# An antibody Fv against a Salinivibrio nuclease domain protein

Our target is a PD-(D/E)XK nuclease domain-containing protein from Salinivibrio. The site is mostly loops, with an acidic stretch beside a patch of aromatic side chains.

Here is the target: MSRQELVQQVEQTLIGLGFTENKSASVMCYRKNVSYPGLIQGQNSHAHFLVYAPRGTLQINVKFQQTSGTAIEKLAYCADDAETTEFDRYVVVCGGEQLLRNNCAINYLRSRQHRAPKLLPTTIDMLGHYLAPYLDPRAA

And here is the starting Fv: VH: QVQLKESGPGLVAPSQSLSITCTVSGFSLTGYHIHWVRQPPGKGLEWLGVIRGGDITNYNSALMSRLSINRDNSKSQVFLKLNSLQTDDTAIYYCARRQEGEGLPFGYWGQGTLVTVSA VL: DIQMTQSPASLSASVGETVTITCRASENDPVELAWYQHKQGKSPQLLVYNIDQLAEGVPSRFSGSGSGTQFSLKINSLQPEDFGSYYCQHSYIYTRTFGGGTKLEIK

Here is the predicted structure of the unmutated complex.
């Protein structure tokens, strides 16, 4: 599995839940690869997906590391970025054998939730479960 | 009910600084970002900046060297400071918050406070 | 920064007429676009969000449209209360840019 395959699986999960790609912020739509001002002036962060659900808006980022790499080193940035988000949830979908080993990446991100309560670390298998509460149209 | 109210100095001399306080009620500052917008007399609306969670700020690039935004969550207050004032900084200053749910536009505004920069 | 070019800068019209105000974005970026009404002595009020969605309580004679870099606000059958200034606003994730505004005056 590659990072691009994991990103595609996230998109397939959104499509399977009824979302369509649209550059507008319409309900039941998502956008891909959105850049925004980051934590350091003059530097941008990005969201792999912005998701506009009936009960809230979520940012989804994918972190993937199959073997060695820098994804582990960037988990602290995700937690700090999640603290500053305007969206209702900041989802980090973790993948790859190295990143998922012994649940370490998930546990690290969970240890940061006290400062970033919108932060939601997950795997692709659980993503649909965590998105489902946002699909209930009874809010309004 | 969501409310925002600006409180400012009224009249300020050029080269000095202005400070405006936005006091909010009906929501927590930890859940919503506060934006600042101004309107000079006879001119249009100008976005000034935002304060985000963790006290991260983003500013209109034209003003960023003179502008700072801070907040005190325990007092439900957000502060705008603009340094090195010029007469063209005369404007009505607003604080604003996005609407609930999806969407980024400002559904809630303060009533505005006029600041006049005059010798 | 995205810049918004709004036209016309001023517009005279009679009650009952239909008018259209336009905005052009400097870039074809992901865009949330809104329209505000601003009457002298009052705070701005949201009319349209997300290009074509009416804010709560806004009469159906208002409509928004557009795609890419070109956006419009249309007001059918102008009423006396519709005179004032109108602004488009681009909303990126954390930053915002207003158009220059359109003053709509009674003829």
């Amino acid at each position: 599995m590659s990072r691009q395959e994991l990103v595609q699986q996230v998109e397939q999960t959104l499509i399977g839940l009824g979302f369509t790609e649209n550059k507008s912020a319409s309900v039941m739509c998502y956008r891909k690869n959105v850049s925004y001002p980051g934590l350091i002036q003059g530097q941008n962060s990005h969201a792999h997906f912005l998701v506009y659900a009936p009960r809230g808006t979520l940012q989804i980022n994918v972190k993937f590391q199959q073997t060695s790499g820098t994804a582990i080193e960037k988990l602290a940035y995700c937690a700090d970025d999640a603290e500053t988000t305007e969206f209702d949830r900041y989802v980090v979908v973790c993948g790859g054998e190295q990143l998922l080993r012994n649940n370490c990446a998930i546990n690290y991100l969970r240890s940061r939730q006290h400062r970033a309560p919108k932060l939601l670390p997950t795997t692709i298998d659980m993503l649909g479960h965590y998105l489902a509460p946002y699909l209930d149209p009874r809010a309004a | 009910q969501v409310q925002l109210k600006e409180s400012g100095p009224g009249l300020v001399a050029p080269s000095q600084s202005l400070s405006i306080t936005c006091t909010v009620s009906g929501f927590s500052l930890t859940g919503y970002h506060i934006h600042w917008v101004r309107q000079p007399p006879g001119k249009g609306l100008e976005w000034l900046g935002v304060i985000r969670g963790g006290d991260i700020t983003n500013y209109n690039s034209a003003l960023m060297s003179r502008l700072s935004i801070n907040r005190d969550n325990s007092k439900s207050q957000v502060f705008l400071k603009l340094n090195s004032l010029q007469t063209d900084d005369t404007a009505i200053y607003y604080c604003a918050r996005r609407q609930e749910g999806e969407g980024l536009p400002f559904g809630y505004w303060g009533q505005g406070t006029l600041v006049t920069v005059s010798a | 920064d995205i810049q918004m070019t709004q036209s016309p800068a001023s517009l005279s019209a009679s009650v009952g007429e239909t008018v259209t105000i336009t905005c052009r974005a400097s870039e074809n970026d992901p865009v949330e676009l809104a329209w505000y009404q601003h009457k002298q002595g009052k705070s701005p009020q949201l009319l349209v969000y997300n290009i074509d969605q009416l804010a709560e309580g806004v009469p159906s004679r208002f409509s928004g449209s557009g795609s890419g870099t070109q956006f419009s606000l249309k007001i059918n059958s102008l009423q006396p209360e519709d005179f004032g200034s109108y602004y488009c606003q681009h909303s990126y994730i954390y930053t915002r840019t207003f158009g220059g505004g359109t003053k709509l005056e009674i003829k």

Numbering runs sequentially along each chain. Initially, the heavy chain engages target T84, T85, E86 and D88, while CDR-L3 covers target Y36 and F87 and also reaches E86. Every structure and outcome here comes from computational prediction, not measurement.

## The light-chain loops

We begin in CDR-L3 with light-chain Y92M/Y94L, which is predicted to diminish binding. Both tyrosines lie against target Y36; Y92 also hydrogen-bonds to the target S35 backbone, and Y94 touches target T85 and E86. The variant cannot be placed reliably. Aromatic rings may suit this patch, though we cannot separate the two changes.

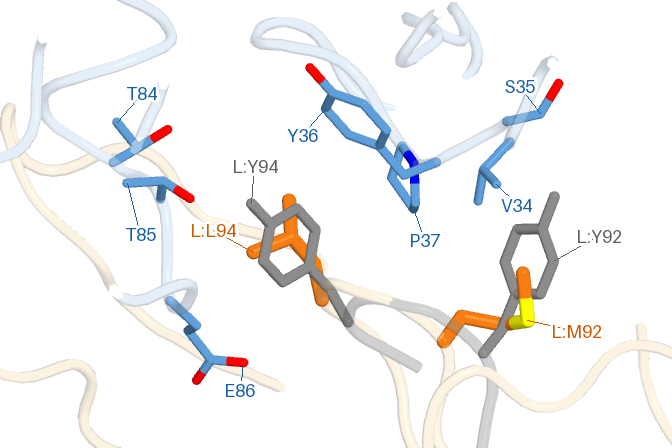
Light-chain Y92M/Y94L near target S35, Y36 and E86, with old side chains gray, new ones orange and target residues blue. The close-ups each come from a single predicted structure, whose polar contacts are dashed; a bond that most other predictions lack is treated as absent in the text.

Next, light-chain D52Y in CDR-L2 is expected to leave binding about the same. The aspartate has no stable contact and the tyrosine only grazes target S26, so we keep the starting design.

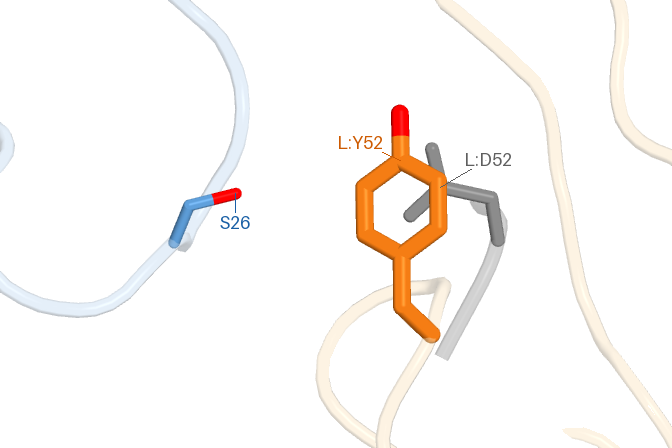
Light-chain D52Y beside target S26.

## The heavy-chain loops

Heavy-chain G53V, in CDR-H2, is predicted to boost binding greatly. Glycine only brushes target E83 and T84; with valine, the backbone hydrogen-bonds to T84. Valine restricts backbone motion, so it may steady the loop. Heavy-chain H33 loses its bond to the target T84 backbone, and heavy-chain R98 its salt bridge to target D88, yet this becomes the best design so far.

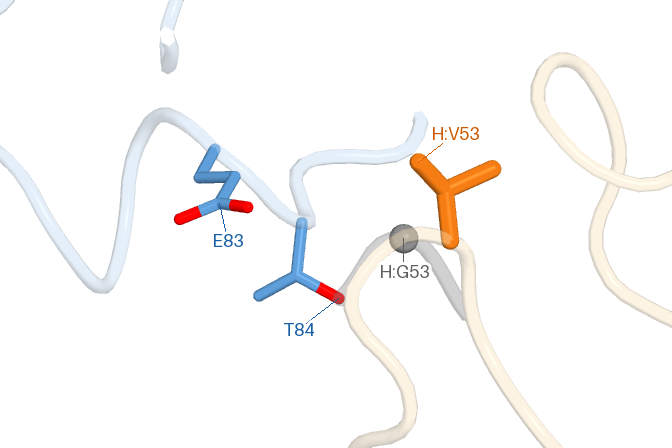
Heavy-chain G53V beside target E83 and T84.

On that background, heavy-chain G101Y in CDR-H3 is expected to hurt badly. The glycine has no lasting target contact, and the variant has no dependable placement. Perhaps the loop, as it sits here, cannot accommodate a large ring.

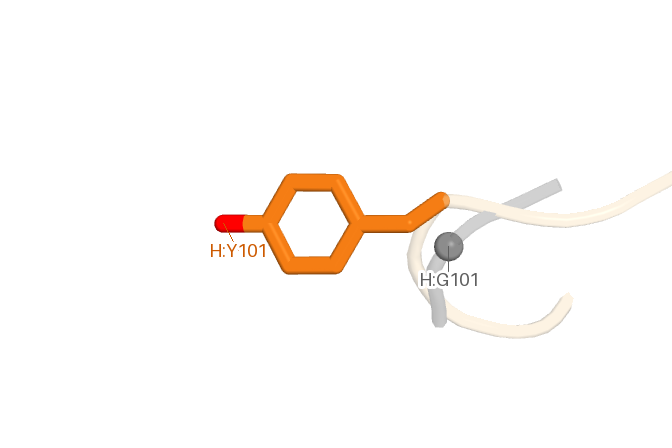
Heavy-chain G101Y laid onto the earlier design's pose, with no target residue close enough to draw.

In the same loop, heavy-chain R98T is predicted to diminish binding sharply. The arginine now lacks a stable contact and the variant's position is uncertain, so contacts don't explain this. Its positive charge may still matter near the target's acidic stretch.

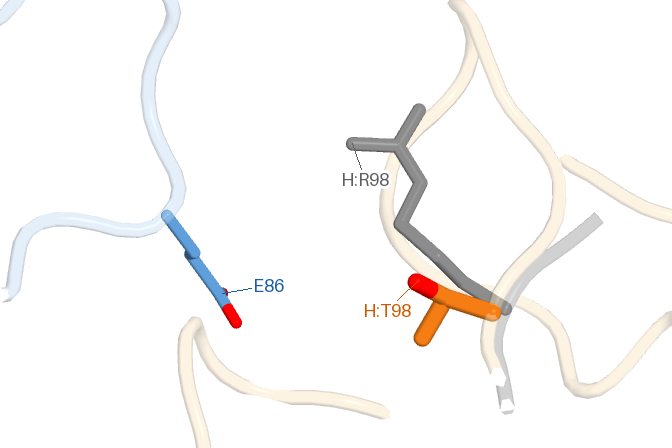
Heavy-chain R98T laid onto the earlier design's pose, near target E86.

## Around target Y36, T84 and E86

Now we combine heavy-chain T57A with light-chain I93L/R96K, a step expected to hurt considerably. Beforehand, T57 in CDR-H2 grazes target Q41, while in CDR-L3, I93 rests on target Y36 and F87, and R96 forms a salt bridge with target E86. The new contacts cannot be assigned. These light-chain swaps preserve hydrophobicity and charge, so exact shape may matter.

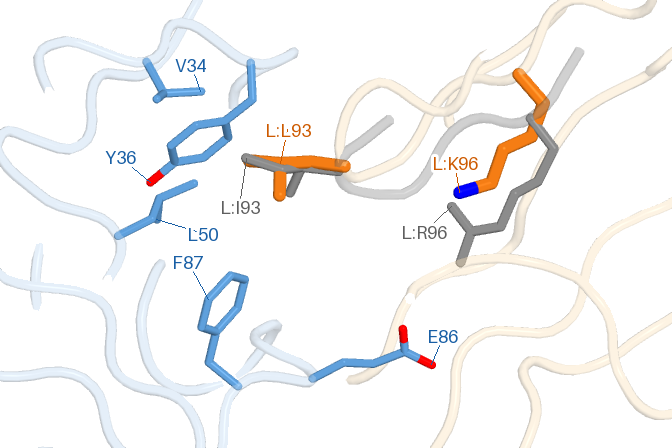
Light-chain I93L/R96K near target Y36, E86 and F87.

Heavy-chain H33K with light-chain N28Q/R96N is predicted to diminish binding severely. H33 in CDR-H1 lightly touches target T84 through E86, and N28 in CDR-L1 skims target K23. The variant's placement is unclear, but a neutral asparagine cannot replace the salt bridge from light-chain R96 to target E86, making that one plausible cause.

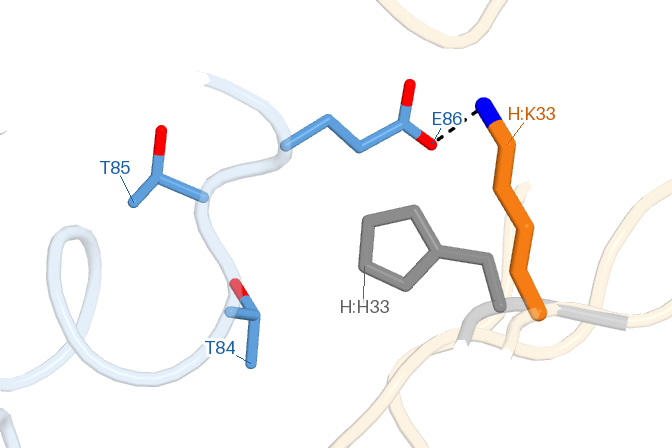
Heavy-chain H33K beside target T84, T85 and E86.

With heavy-chain R52S and light-chain Y92W/I93V, binding is predicted to diminish steeply. R52 in CDR-H2 lies against target T84 and hydrogen-bonds to it, Y92 now grazes target E86, and I93 covers the target's aromatic patch. Serine and valine may be too short to take over, although we have no trustworthy pose to check.

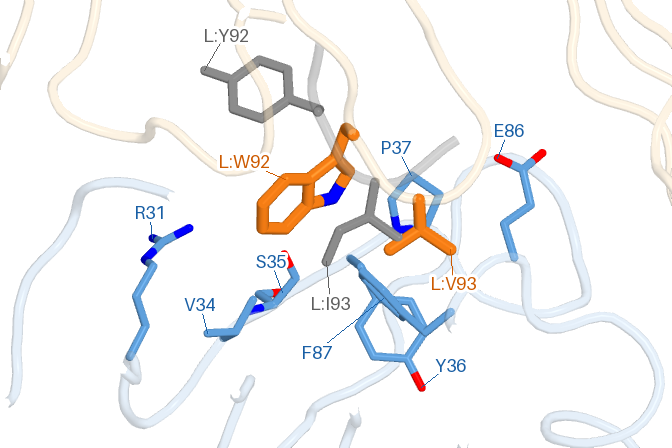
Light-chain Y92W/I93V near target Y36, E86 and F87.

Heavy-chain R52Q/L104M plus light-chain Y92L is expected to hurt a great deal. This step alters the arginine at target T84, the CDR-H3 leucine resting on target E86, and the tyrosine brushing that glutamate. Again the new contacts are unresolved. Both R52 replacements remove a positive charge near an acidic surface, but neither is tested alone.

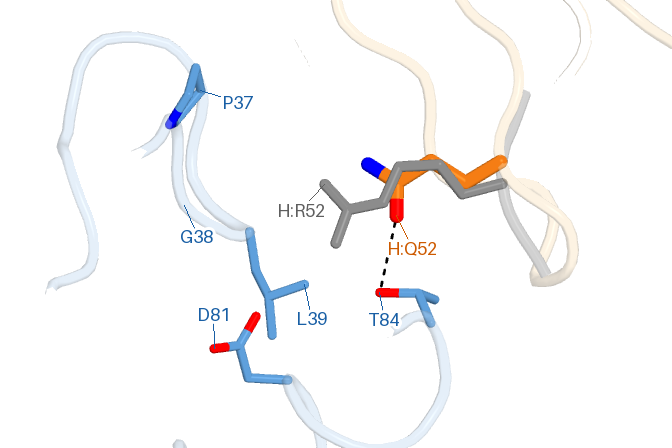
Heavy-chain R52Q near target P37, D81 and T84.

## Around target A25 and D88

Heavy-chain D55S/Q99K with light-chain P30G is predicted to boost binding. Neither heavy-chain position, in CDR-H2 and CDR-H3 respectively, holds a contact before or after, though the more positive charge may suit the acidic site. In CDR-L1, proline grazes target K23 and R31, whereas the glycine backbone hydrogen-bonds to R31.

The whole pose shifts. Heavy-chain H33 and R98 gain bonds to the backbones of target T84 and E86, respectively. Heavy-chain V53 trades its hydrogen bond for packing on target T84, while heavy-chain R52 and I56 stop packing there. We carry all three changes forward without crediting any one.

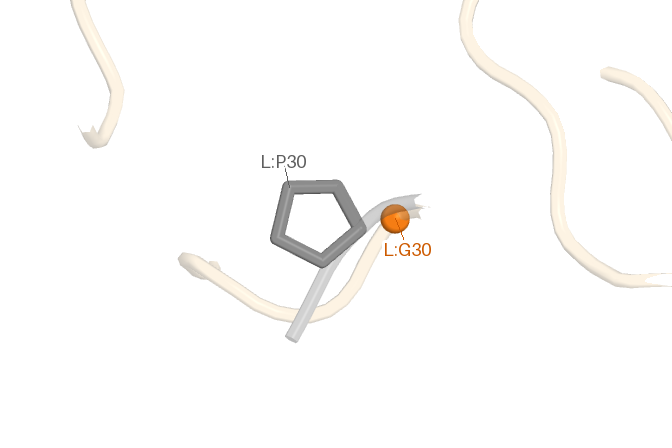
Light-chain P30G, with no target residue close enough to draw.

Heavy-chain G101Y returns alongside light-chain E32V, and the pair is expected to help. By now the glycine backbone bonds to target D88; tyrosine keeps that bond and also leans against D88. In CDR-L1, valine sits against target A25, which glutamate only brushed, pairing small nonpolar side chains.

Light-chain V31 gains a backbone-to-backbone bond with target A25, and the backbone of light-chain framework residue G68 bonds to target S24. Meanwhile, CDR-L1 gives up its bonds to target R31 and Y52 and its packing on target L50. This becomes the best design so far. The shifted pose, the accompanying valine or both could explain why G101Y fares differently here.

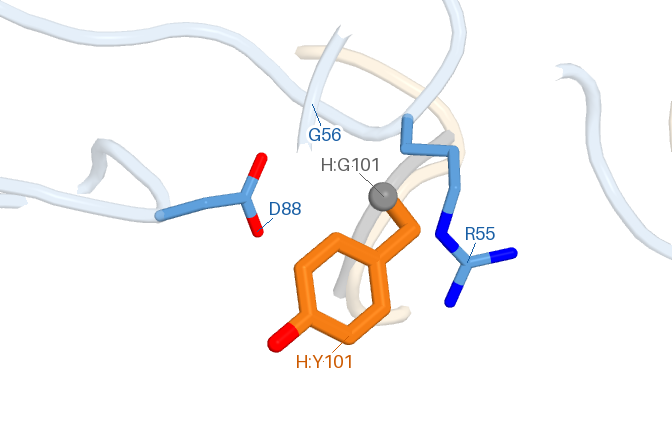
Heavy-chain G101Y near target R55, G56 and D88.

Heavy-chain Y101N with light-chain N50I/I51H is predicted to diminish binding. CDR-L2 firms up its glancing contacts: I50 meets target S26 and V27, while H51 touches S26 and bonds to the target S24 backbone. Light-chain Y92 also regains its bond to target S35.

However, heavy-chain N101 lets go of target D88 and merely grazes target R55. Heavy-chain R98 loses its bond to target E86, and light-chain V31 and V32 lose their hold on target A25. Those losses apparently outweigh the gains.

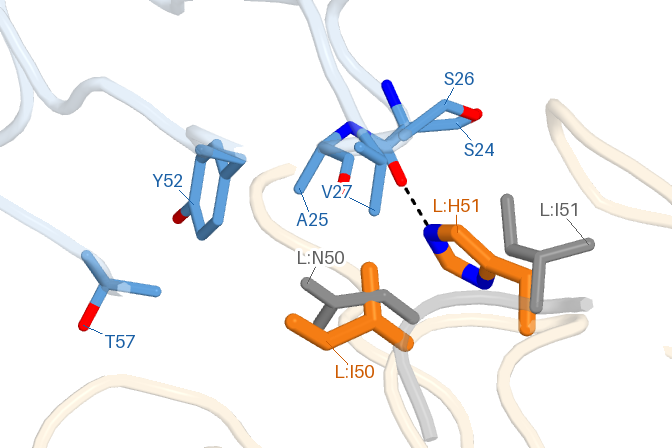
Light-chain N50I/I51H beside target S24, A25, S26 and V27.

Back on the best design so far, light-chain D52Y is expected to hurt. As before, an aspartate without stable contacts becomes a tyrosine skimming target S26. The contacts don't tell us why it now carries a cost.

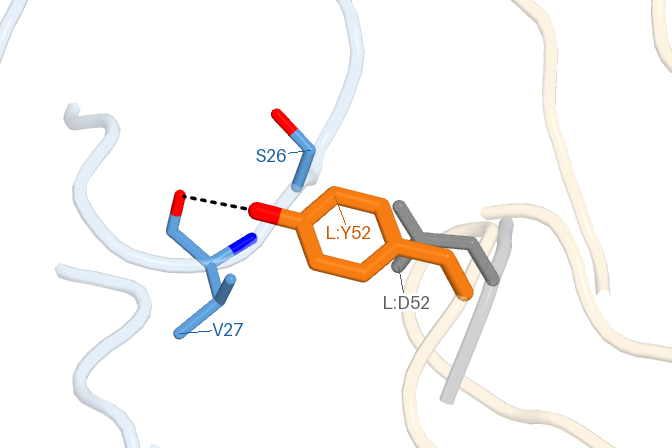
Light-chain D52Y near target S26 and V27.

Light-chain V31I/D52Y is predicted to diminish binding. Isoleucine keeps the backbone bond to target A25 and the tyrosine now settles against target S26, but light-chain G68 loses its bond to target S24. Since D52Y alone is already unfavorable here, we cannot blame the larger isoleucine.

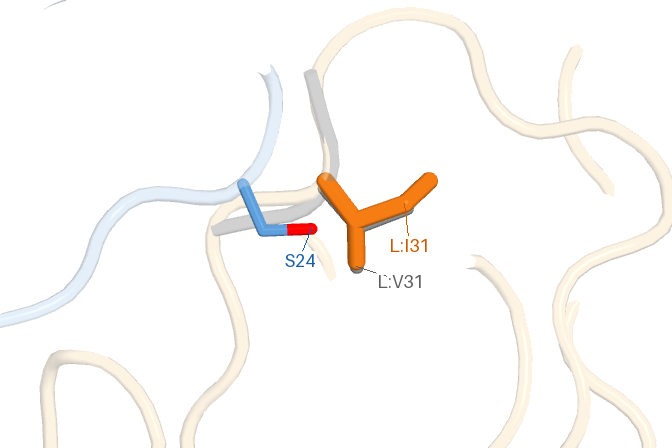
Light-chain V31I near target S24.

## The whole interface

The best design overall carries heavy-chain G53V/D55S/Q99K/G101Y and light-chain P30G/E32V. Its interface is confidently modelled, and it is predicted to bind far better than the start.

Here is its sequence: VH: QVQLKESGPGLVAPSQSLSITCTVSGFSLTGYHIHWVRQPPGKGLEWLGVIRVGSITNYNSALMSRLSINRDNSKSQVFLKLNSLQTDDTAIYYCARRKEYEGLPFGYWGQGTLVTVSA VL: DIQMTQSPASLSASVGETVTITCRASENDGVVLAWYQHKQGKSPQLLVYNIDQLAEGVPSRFSGSGSGTQFSLKINSLQPEDFGSYYCQHSYIYTRTFGGGTKLEIK

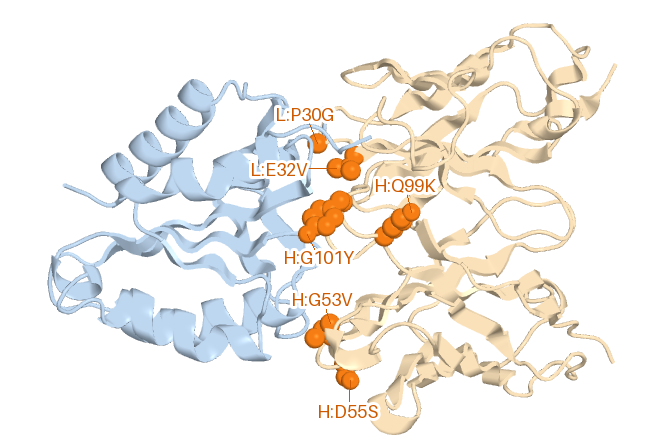
The final complex, with the target pale blue, the binder pale orange and side chains that differ from the start as orange spheres.

So what does this target want? The predictions favor arginines along its acidic stretch: light-chain R96 at target E86, heavy-chain R98 at target D88 and heavy-chain R52 at target T84, supported by heavy-chain H33 and L104. Over the target's aromatic patch, they favor hydrophobic light-chain I93 and aromatic Y94.

Valine at heavy-chain 53 gives the clearest single predicted gain. In combination, the predictions also favor a more positive heavy chain with light-chain G30, followed by heavy-chain Y101 against target D88 with a small nonpolar light-chain V32 against target A25.

They argue against replacing those arginines, putting tyrosine at light-chain 52, or gaining contact with target S26 at the expense of the bonds to target S24, A25 and D88.